# Designing a minibinder for V-type proton ATPase subunit G

The target is V-type proton ATPase subunit G from Mesangiospermae.

Target sequence: MINLMLASMEANRGQNGIQLLLAAEQEAQRIVATARDAKMARLRQAKEEAEKEIAEFRAQMETEFQRKLAESSGDSGANVKRLEQETEAKIVHLKTEAARISHDVVQMLLKHATTVKN

Starting binder: MSDDELFRKAKEARKTLLKIVAALAEEYGIPTEDLRKALEKALESDDDDDDEVDEVVEEFKQLYLKKKKS

This is the structural model for those sequences.
Amino acid sequence: MINLMLASMEANRGQNGIQLLLAAEQEAQRIVATARDAKMARLRQAKEEAEKEIAEFRAQMETEFQRKLAESSGDSGANVKRLEQETEAKIVHLKTEAARISHDVVQMLLKHATTVKN
Amino acid sequence: MSDDELFRKAKEARKTLLKIVAALAEEYGIPTEDLRKALEKALESDDDDDDEVDEVVEEFKQLYLKKKKS
Repeated sequence: MINLMLASMEANRGQNGIQLLLAAEQEAQRIVATARDAKMARLRQAKEEAEKEIAEFRAQMETEFQRKLAESSGDSGANVKRLEQETEAKIVHLKTEAARISHDVVQMLLKHATTVKN
Repeated sequence: MSDDELFRKAKEARKTLLKIVAALAEEYGIPTEDLRKALEKALESDDDDDDEVDEVVEEFKQLYLKKKKS
């Protein structure tokens, strides 16, 4: 549709150009809004999946920690600390990914709100 | 239709919109230096930054309205 509008402008040079621009703008905005909504839905889903993974991993870490404490006699203390460090590093990584995705969602929402300038 | 096709159509729609603005600016005698630079920059960039396209279109509309007011 927009390519037809461009061709029509070239054939009908004159005062109709502004009307064609406004029509092309409206159609472009509809197409862009639809694509933006799809992208935001993908980002929200990724964020929710990351948060779910963090929660599941945290529950798993607590179970492993309690199992290691129940198994532990003096020697196992180093193993428990190593597992804690590995678990914490993974949680930090997942939280960083979730924050990045949340930032992307916020940026998309801010971009959406500012496309209508007063 | 797939999300990837939607993203491609959105990019094409914005590029075509910029070409319309360029043609109208030339036809109506509104080729300011700032508008020309903004058009070239927006046409070269990927459409990840929709703000550039919207700013170019809005600037043209304001320049057009100023010319019609006199």

Every structure here is a prediction, and each verdict on binding is computed from those structures, not measured.

## Variant 1

What does p.Ile20Met, in the binder's first helix, do to the starting design? It is predicted to improve binding, and this variant becomes the reference, the best design so far and the base for further mutations.

The starting design cannot be placed reliably on the target. With Met20 the binder settles against target Met5, Leu6, Met9, Leu20, Leu21 and Ala24. Flexible, unbranched methionine probably fits this hydrophobic patch more easily than isoleucine.

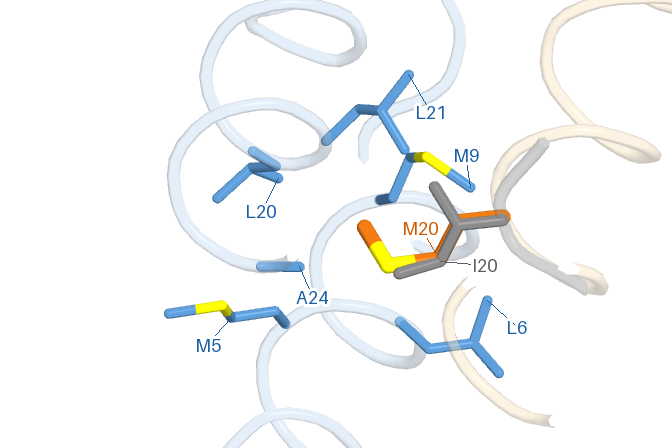
p.Ile20Met, with the old side chain gray, the new one orange, and target Met5, Leu6, Met9, Leu20, Leu21 and Ala24 blue. In every panel, a dashed line is a polar contact in that particular model; some don't hold up in repeat predictions, and the text doesn't count them.

## Variant 2

How does p.Asp4Lys/p.Ala10Ser/p.Leu24Tyr/p.Lys61Arg, spanning the first and third helices, compare? It is a far poorer predicted binder, so the reference stands.

In the reference, binder Asp4 and Lys61 form salt bridges with target Arg42 and Glu25. Binder Ala10 meets target Val32, and binder Leu24 meets target Met9, Gly17 and Leu21. The variant has no dependable placement. Charge reversal or tyrosine's bulk could be responsible, but neither is tested alone.

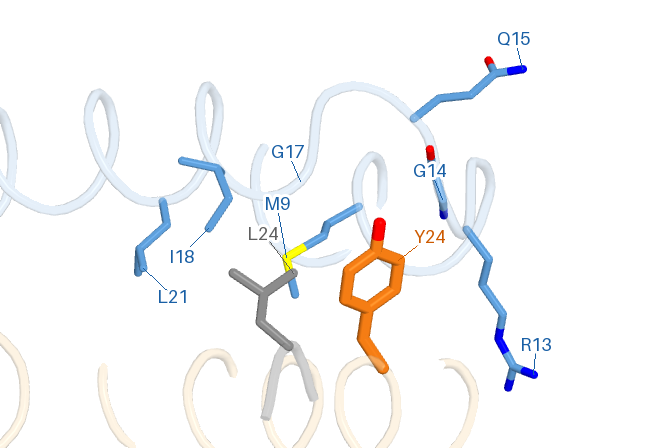
p.Leu24Tyr, overlaid on the reference pose near target Met9, Gly17, Ile18 and Leu21.

## Variant 3

What follows from p.Asp50Asn/p.Asp54Phe, in a loop and the adjoining third helix? The pair is predicted to boost binding and joins the reference.

Binder Asp54 has no stable partner, whereas Phe54 lies along target Glu25, Ala28, Gln29 and Val32. Binder Asn50 gives up a salt bridge to target Arg36, which binder Asp51 takes over. Burying more of the target helix plausibly helps, though either mutation may contribute.

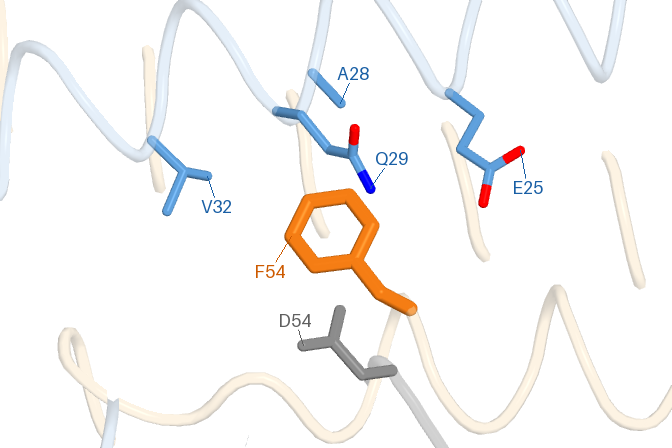
p.Asp54Phe beside target Glu25, Ala28, Gln29 and Val32.

## Variant 4

Does p.Arg14Val, in the first helix, matter? Predicted binding is essentially unchanged, and the mutation is not kept.

Binder Arg14 rests against target Val32, close to the like charge of target Arg36. Valine removes that charge but only grazes Val32, so reduced repulsion may offset lost packing.

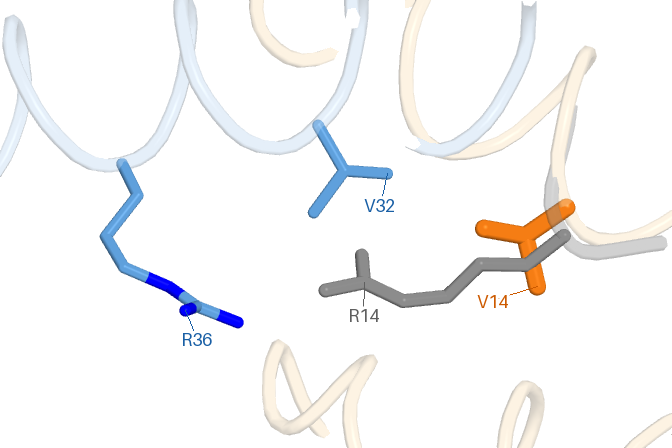
p.Arg14Val near target Val32 and Arg36.

## Variant 5

What happens with p.Glu27Phe/p.Tyr28Glu, late in the first helix? The result is a better predicted binder and the new reference.

Binder Glu27 touches target Arg13 and hydrogen-bonds to the backbone of target Gly14. Phe27 trades that bond for broader packing across target Met9, Glu10, Arg13 and Gly14. Next door, binder Tyr28's contact with target Ile18 disappears, and Glu28 merely brushes target Gly14. A ring appears more useful at position 27, although the two mutations are not separated.

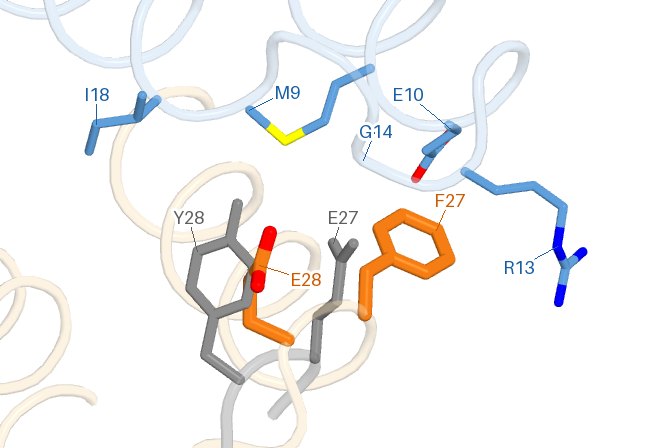
p.Glu27Phe/p.Tyr28Glu with target Met9, Glu10, Arg13, Gly14 and Ile18.

## Variant 6

Where does p.Ala10Val/p.Glu28Leu/p.Asp47His/p.Asp49Leu, in the first helix and the loop, lead? It is predicted to impair binding severely and is discarded.

No reliable pose remains. In the reference, binder Ala10 sits against target Val32, and binder Asp49 pairs with target Arg36 and Lys39, while the other two positions hardly engage. Valine may crowd a close fit, and leucine cannot form salt bridges, but the cause is not isolated.

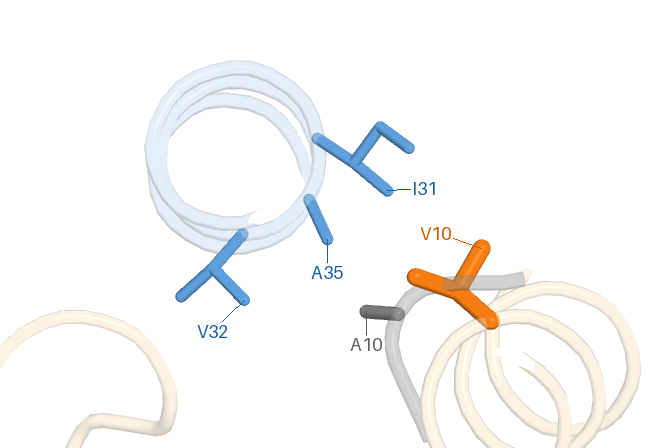
p.Ala10Val, overlaid on the reference pose near target Ile31, Val32 and Ala35.

## Variant 7

How does the first helix take p.Asp4Arg/p.Leu17Asn/p.Met20Lys/p.Phe27Met? This is a much poorer predicted binder, and the reference stays.

The variant cannot be positioned with confidence. Binder Asp4, the partner of target Arg42, reverses charge. Binder Leu17, against target Ala24 and Glu25, turns polar, and position 27 loses its ring. Lys20 would bring a charge into the target's hydrophobic patch, a likely cost among several.

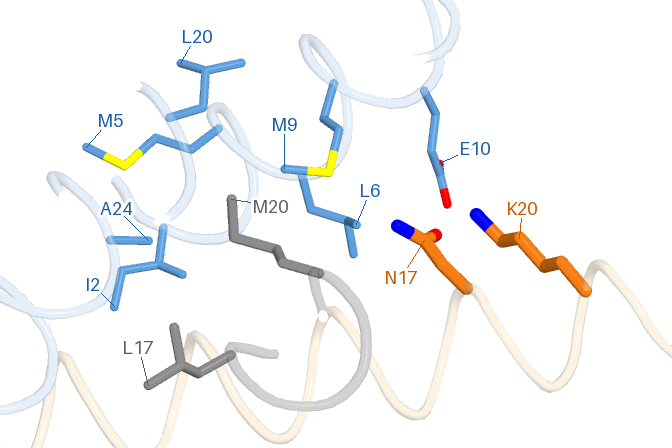
p.Leu17Asn/p.Met20Lys, overlaid on the reference pose near target Met5, Leu6, Met9, Leu20 and Ala24.

## Variant 8

What about p.Leu6Lys/p.Lys11Arg/p.Arg14Gln/p.Ala23Arg, in the same helix? Together these are predicted to improve binding, and all enter the reference.

Binder Arg23 reaches target Glu10 for a salt bridge, where alanine scarcely meets the target. Binder Gln14 keeps contact with target Val32 without placing a positive charge near target Arg36. Binder Lys6 retains target Thr34 but loses Ala35, and position 11 has no lasting contact before or after. Better charge matching is a reasonable explanation for the set as a whole.

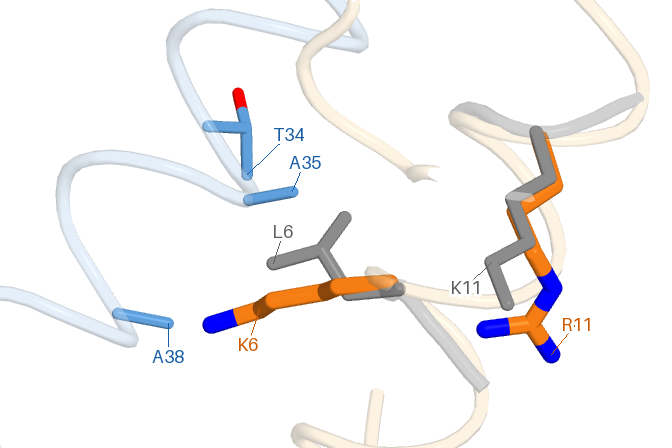
p.Leu6Lys/p.Lys11Arg with target Thr34, Ala35 and Ala38.

## Variant 9

What comes of p.Met20Glu/p.Glu28Pro/p.Asp48Glu/p.Phe54Met, spread along the binder? The set is predicted to diminish binding sharply and is dropped.

The complex loses its well-defined arrangement. Glu20 would bury a charge where methionine fits among nonpolar target residues, and proline could distort the first helix. Binder Asp48's salt bridge to target Lys39 and binder Phe54's packing are also at stake, so the blame cannot be assigned.

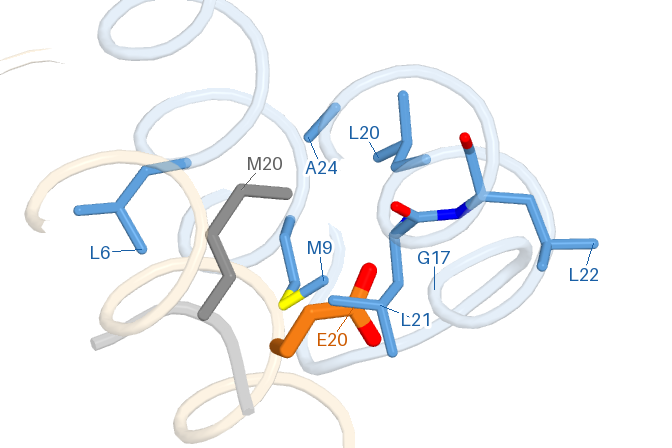
p.Met20Glu, overlaid on the reference pose near target Leu6, Met9, Leu20, Leu21 and Ala24.

## Variant 10

How does p.Phe7Trp/p.Ala13Lys, in the first helix, fare? It gives a far poorer predicted binder and is left behind.

Binder Phe7 lies against target Ala35, Ala38, Lys39 and Arg42, while Trp7 shifts to target Val32, Ala35 and Arg36. Binder Lys13 keeps alanine's neighbours, target Ala28 and Ile31, but brings bulk and charge to a nonpolar spot. Binder Thr16 also loses its hydrogen bond to target Asn3. Either larger side chain may disturb how the helix sits.

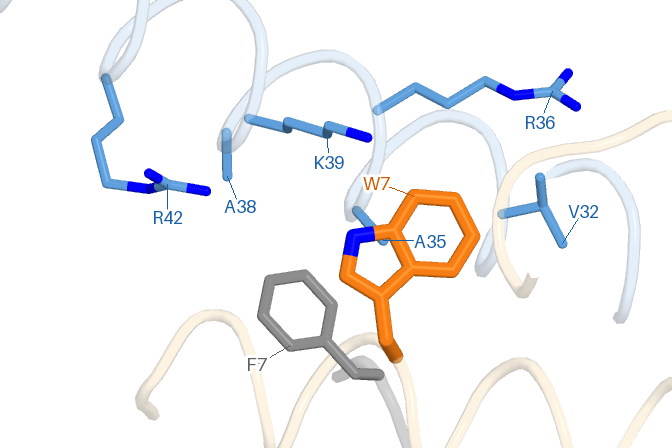
p.Phe7Trp among target Val32, Ala35, Arg36, Ala38, Lys39 and Arg42.

## Variant 11

What is the effect of p.Arg23Ser/p.Leu43Met, in the first and second helices? Predicted binding holds about level, and the reference is retained.

Binder Ser23 loses the salt bridge to target Glu10, and neither residue at position 43 steadily touches the target. That bridge therefore seems dispensable, which cautions against crediting it for variant 8.

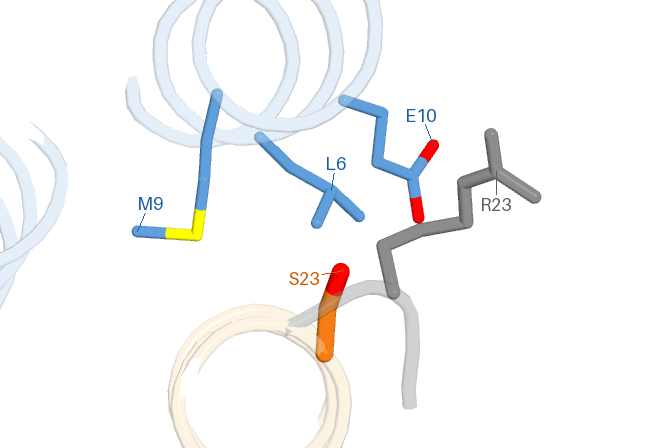
p.Arg23Ser near target Leu6, Met9 and Glu10.

## Variant 12

Does p.Asp51Glu/p.Phe54Leu, in the third helix, shift the balance? It yields a comparable predicted binder and is not adopted.

Binder position 51 loses only faint contacts. Binder Leu54 keeps target Gln29 but lets go of Glu25, Ala28 and Val32, while binder Glu58 no longer sits near the like charge of target Glu25. That relief may compensate, or a smaller hydrophobic residue may simply suffice.

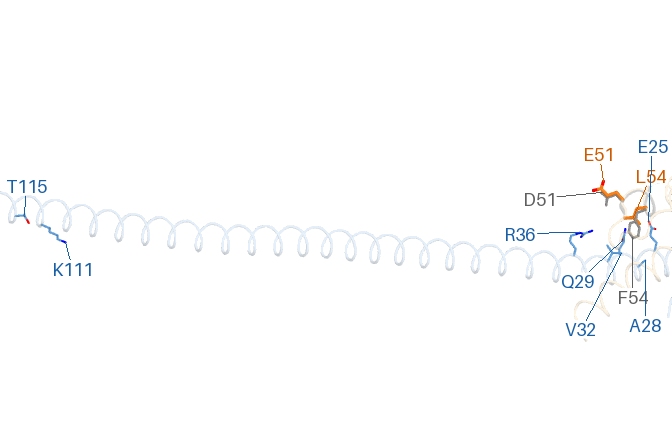
p.Asp51Glu/p.Phe54Leu with target Glu25, Ala28, Gln29, Val32 and Arg36.

## Variant 13

What does p.Leu24His do in the first helix? It is predicted to impair binding, so leucine stays.

Binder Leu24 nestles among target Met9, Gly17, Ile18 and Leu21. Histidine adds a hydrogen bond to the backbone of Ile18 but loses Leu21. The bond apparently does not repay placing a polar ring in hydrophobic surroundings.

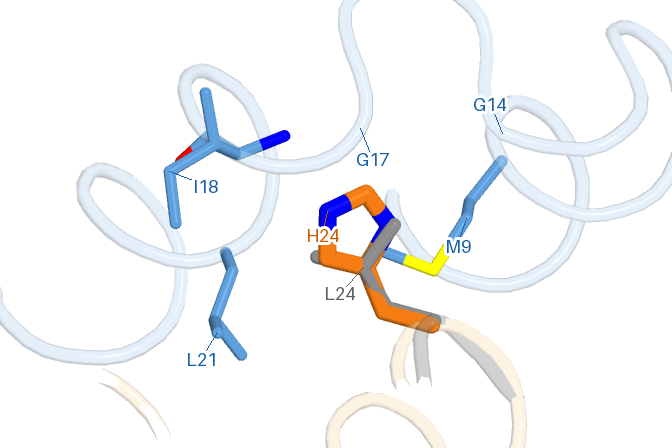
p.Leu24His among target Met9, Gly14, Gly17, Ile18 and Leu21.

## Variant 14

And p.Leu17Val, two turns earlier? It makes little difference to predicted binding, and the reference keeps leucine.

The shorter binder side chain still reaches target Ala24 but no longer Glu25. This suggests some freedom of size here, at least between these nonpolar residues.

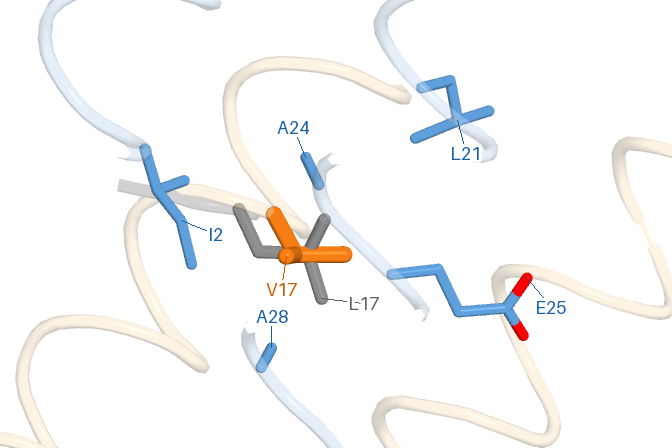
p.Leu17Val near target Leu21, Ala24, Glu25 and Ala28.

## Variant 15

How does p.Phe27Ala/p.Asp49Trp, in the first helix and the loop, turn out? It is a poorer predicted binder and is set aside.

Binder Ala27 loses all of the ring's contacts. Binder Trp49 lies against target Val32, Arg36 and Met108, but forfeits aspartate's salt bridge to Arg36. Either loss could outweigh the added packing.

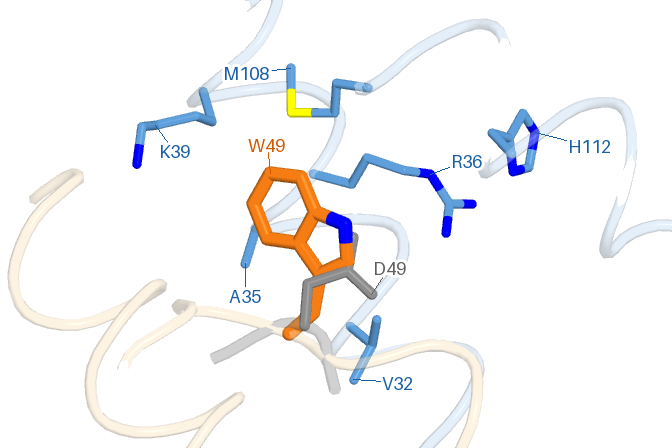
p.Asp49Trp near target Val32, Arg36, Lys39 and Met108.

## Variant 16

What does p.Lys9Ala/p.Phe27Glu/p.Asp46Pro/p.Asp49Glu bring to the first helix and the loop? It is predicted to diminish binding and is not carried forward.

Binder Glu27 forms a salt bridge with target Arg13 but loses the ring's contacts with target Met9, Glu10 and Gly14. Binder Glu49, despite keeping its charge, disengages from target Val32 and Arg36. Positions 9 and 46 make little or no contact either way. Positions 27 and 49 are the likely causes, but again they change together.

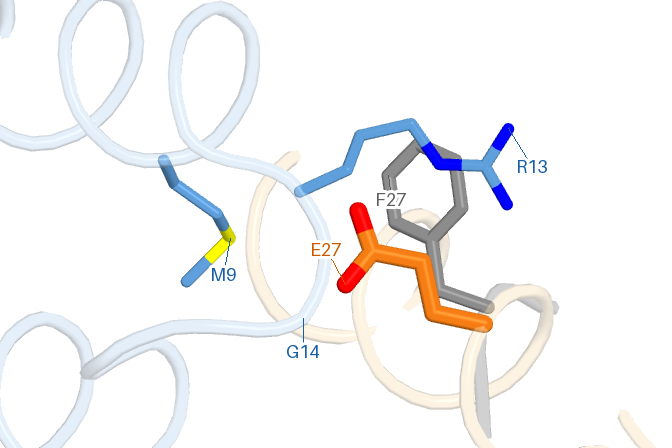
p.Phe27Glu, with the old binder overlaid on the new pose near target Met9, Arg13 and Gly14.

## What this target wants

The best design is variant 8, a far better predicted binder than the start. It carries p.Leu6Lys/p.Lys11Arg/p.Arg14Gln/p.Ile20Met/p.Ala23Arg/p.Glu27Phe/p.Tyr28Glu/p.Asp50Asn/p.Asp54Phe.

Final binder: MSDDEKFRKAREAQKTLLKMVARLAEFEGIPTEDLRKALEKALESDDDDNDEVFEVVEEFKQLYLKKKKS

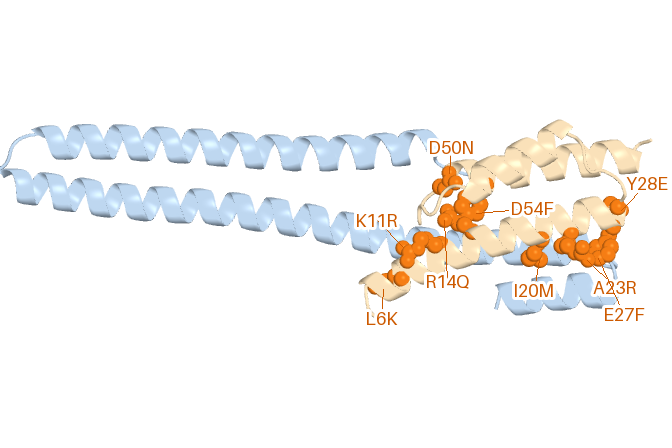
The final complex, with the target pale blue, the binder pale orange, and side chains that differ from the start as orange spheres.

The predictions favor a hydrophobic face on the binder's first helix. Single mutations give the clearest support to flexible Met20 and nonpolar Leu24, both against the patch around target Met9 and Leu21. Combined mutations point, less firmly, to phenylalanine at binder positions 7 and 27, small residues at 10 and 13, and a hydrophobic residue at 54. Binder positions 14, 17 and 23 tolerate some variation.

Around this core, the modelled interface matches charges: binder Asp3, Asp48 and Asp49 pair with target Arg42, Lys39 and Arg36, and binder Lys61 with target Glu25. The predictions argue against putting charged or polar groups into the hydrophobic patch, enlarging the closely packed residues early in the first helix, and trading broad packing for a lone hydrogen bond or salt bridge.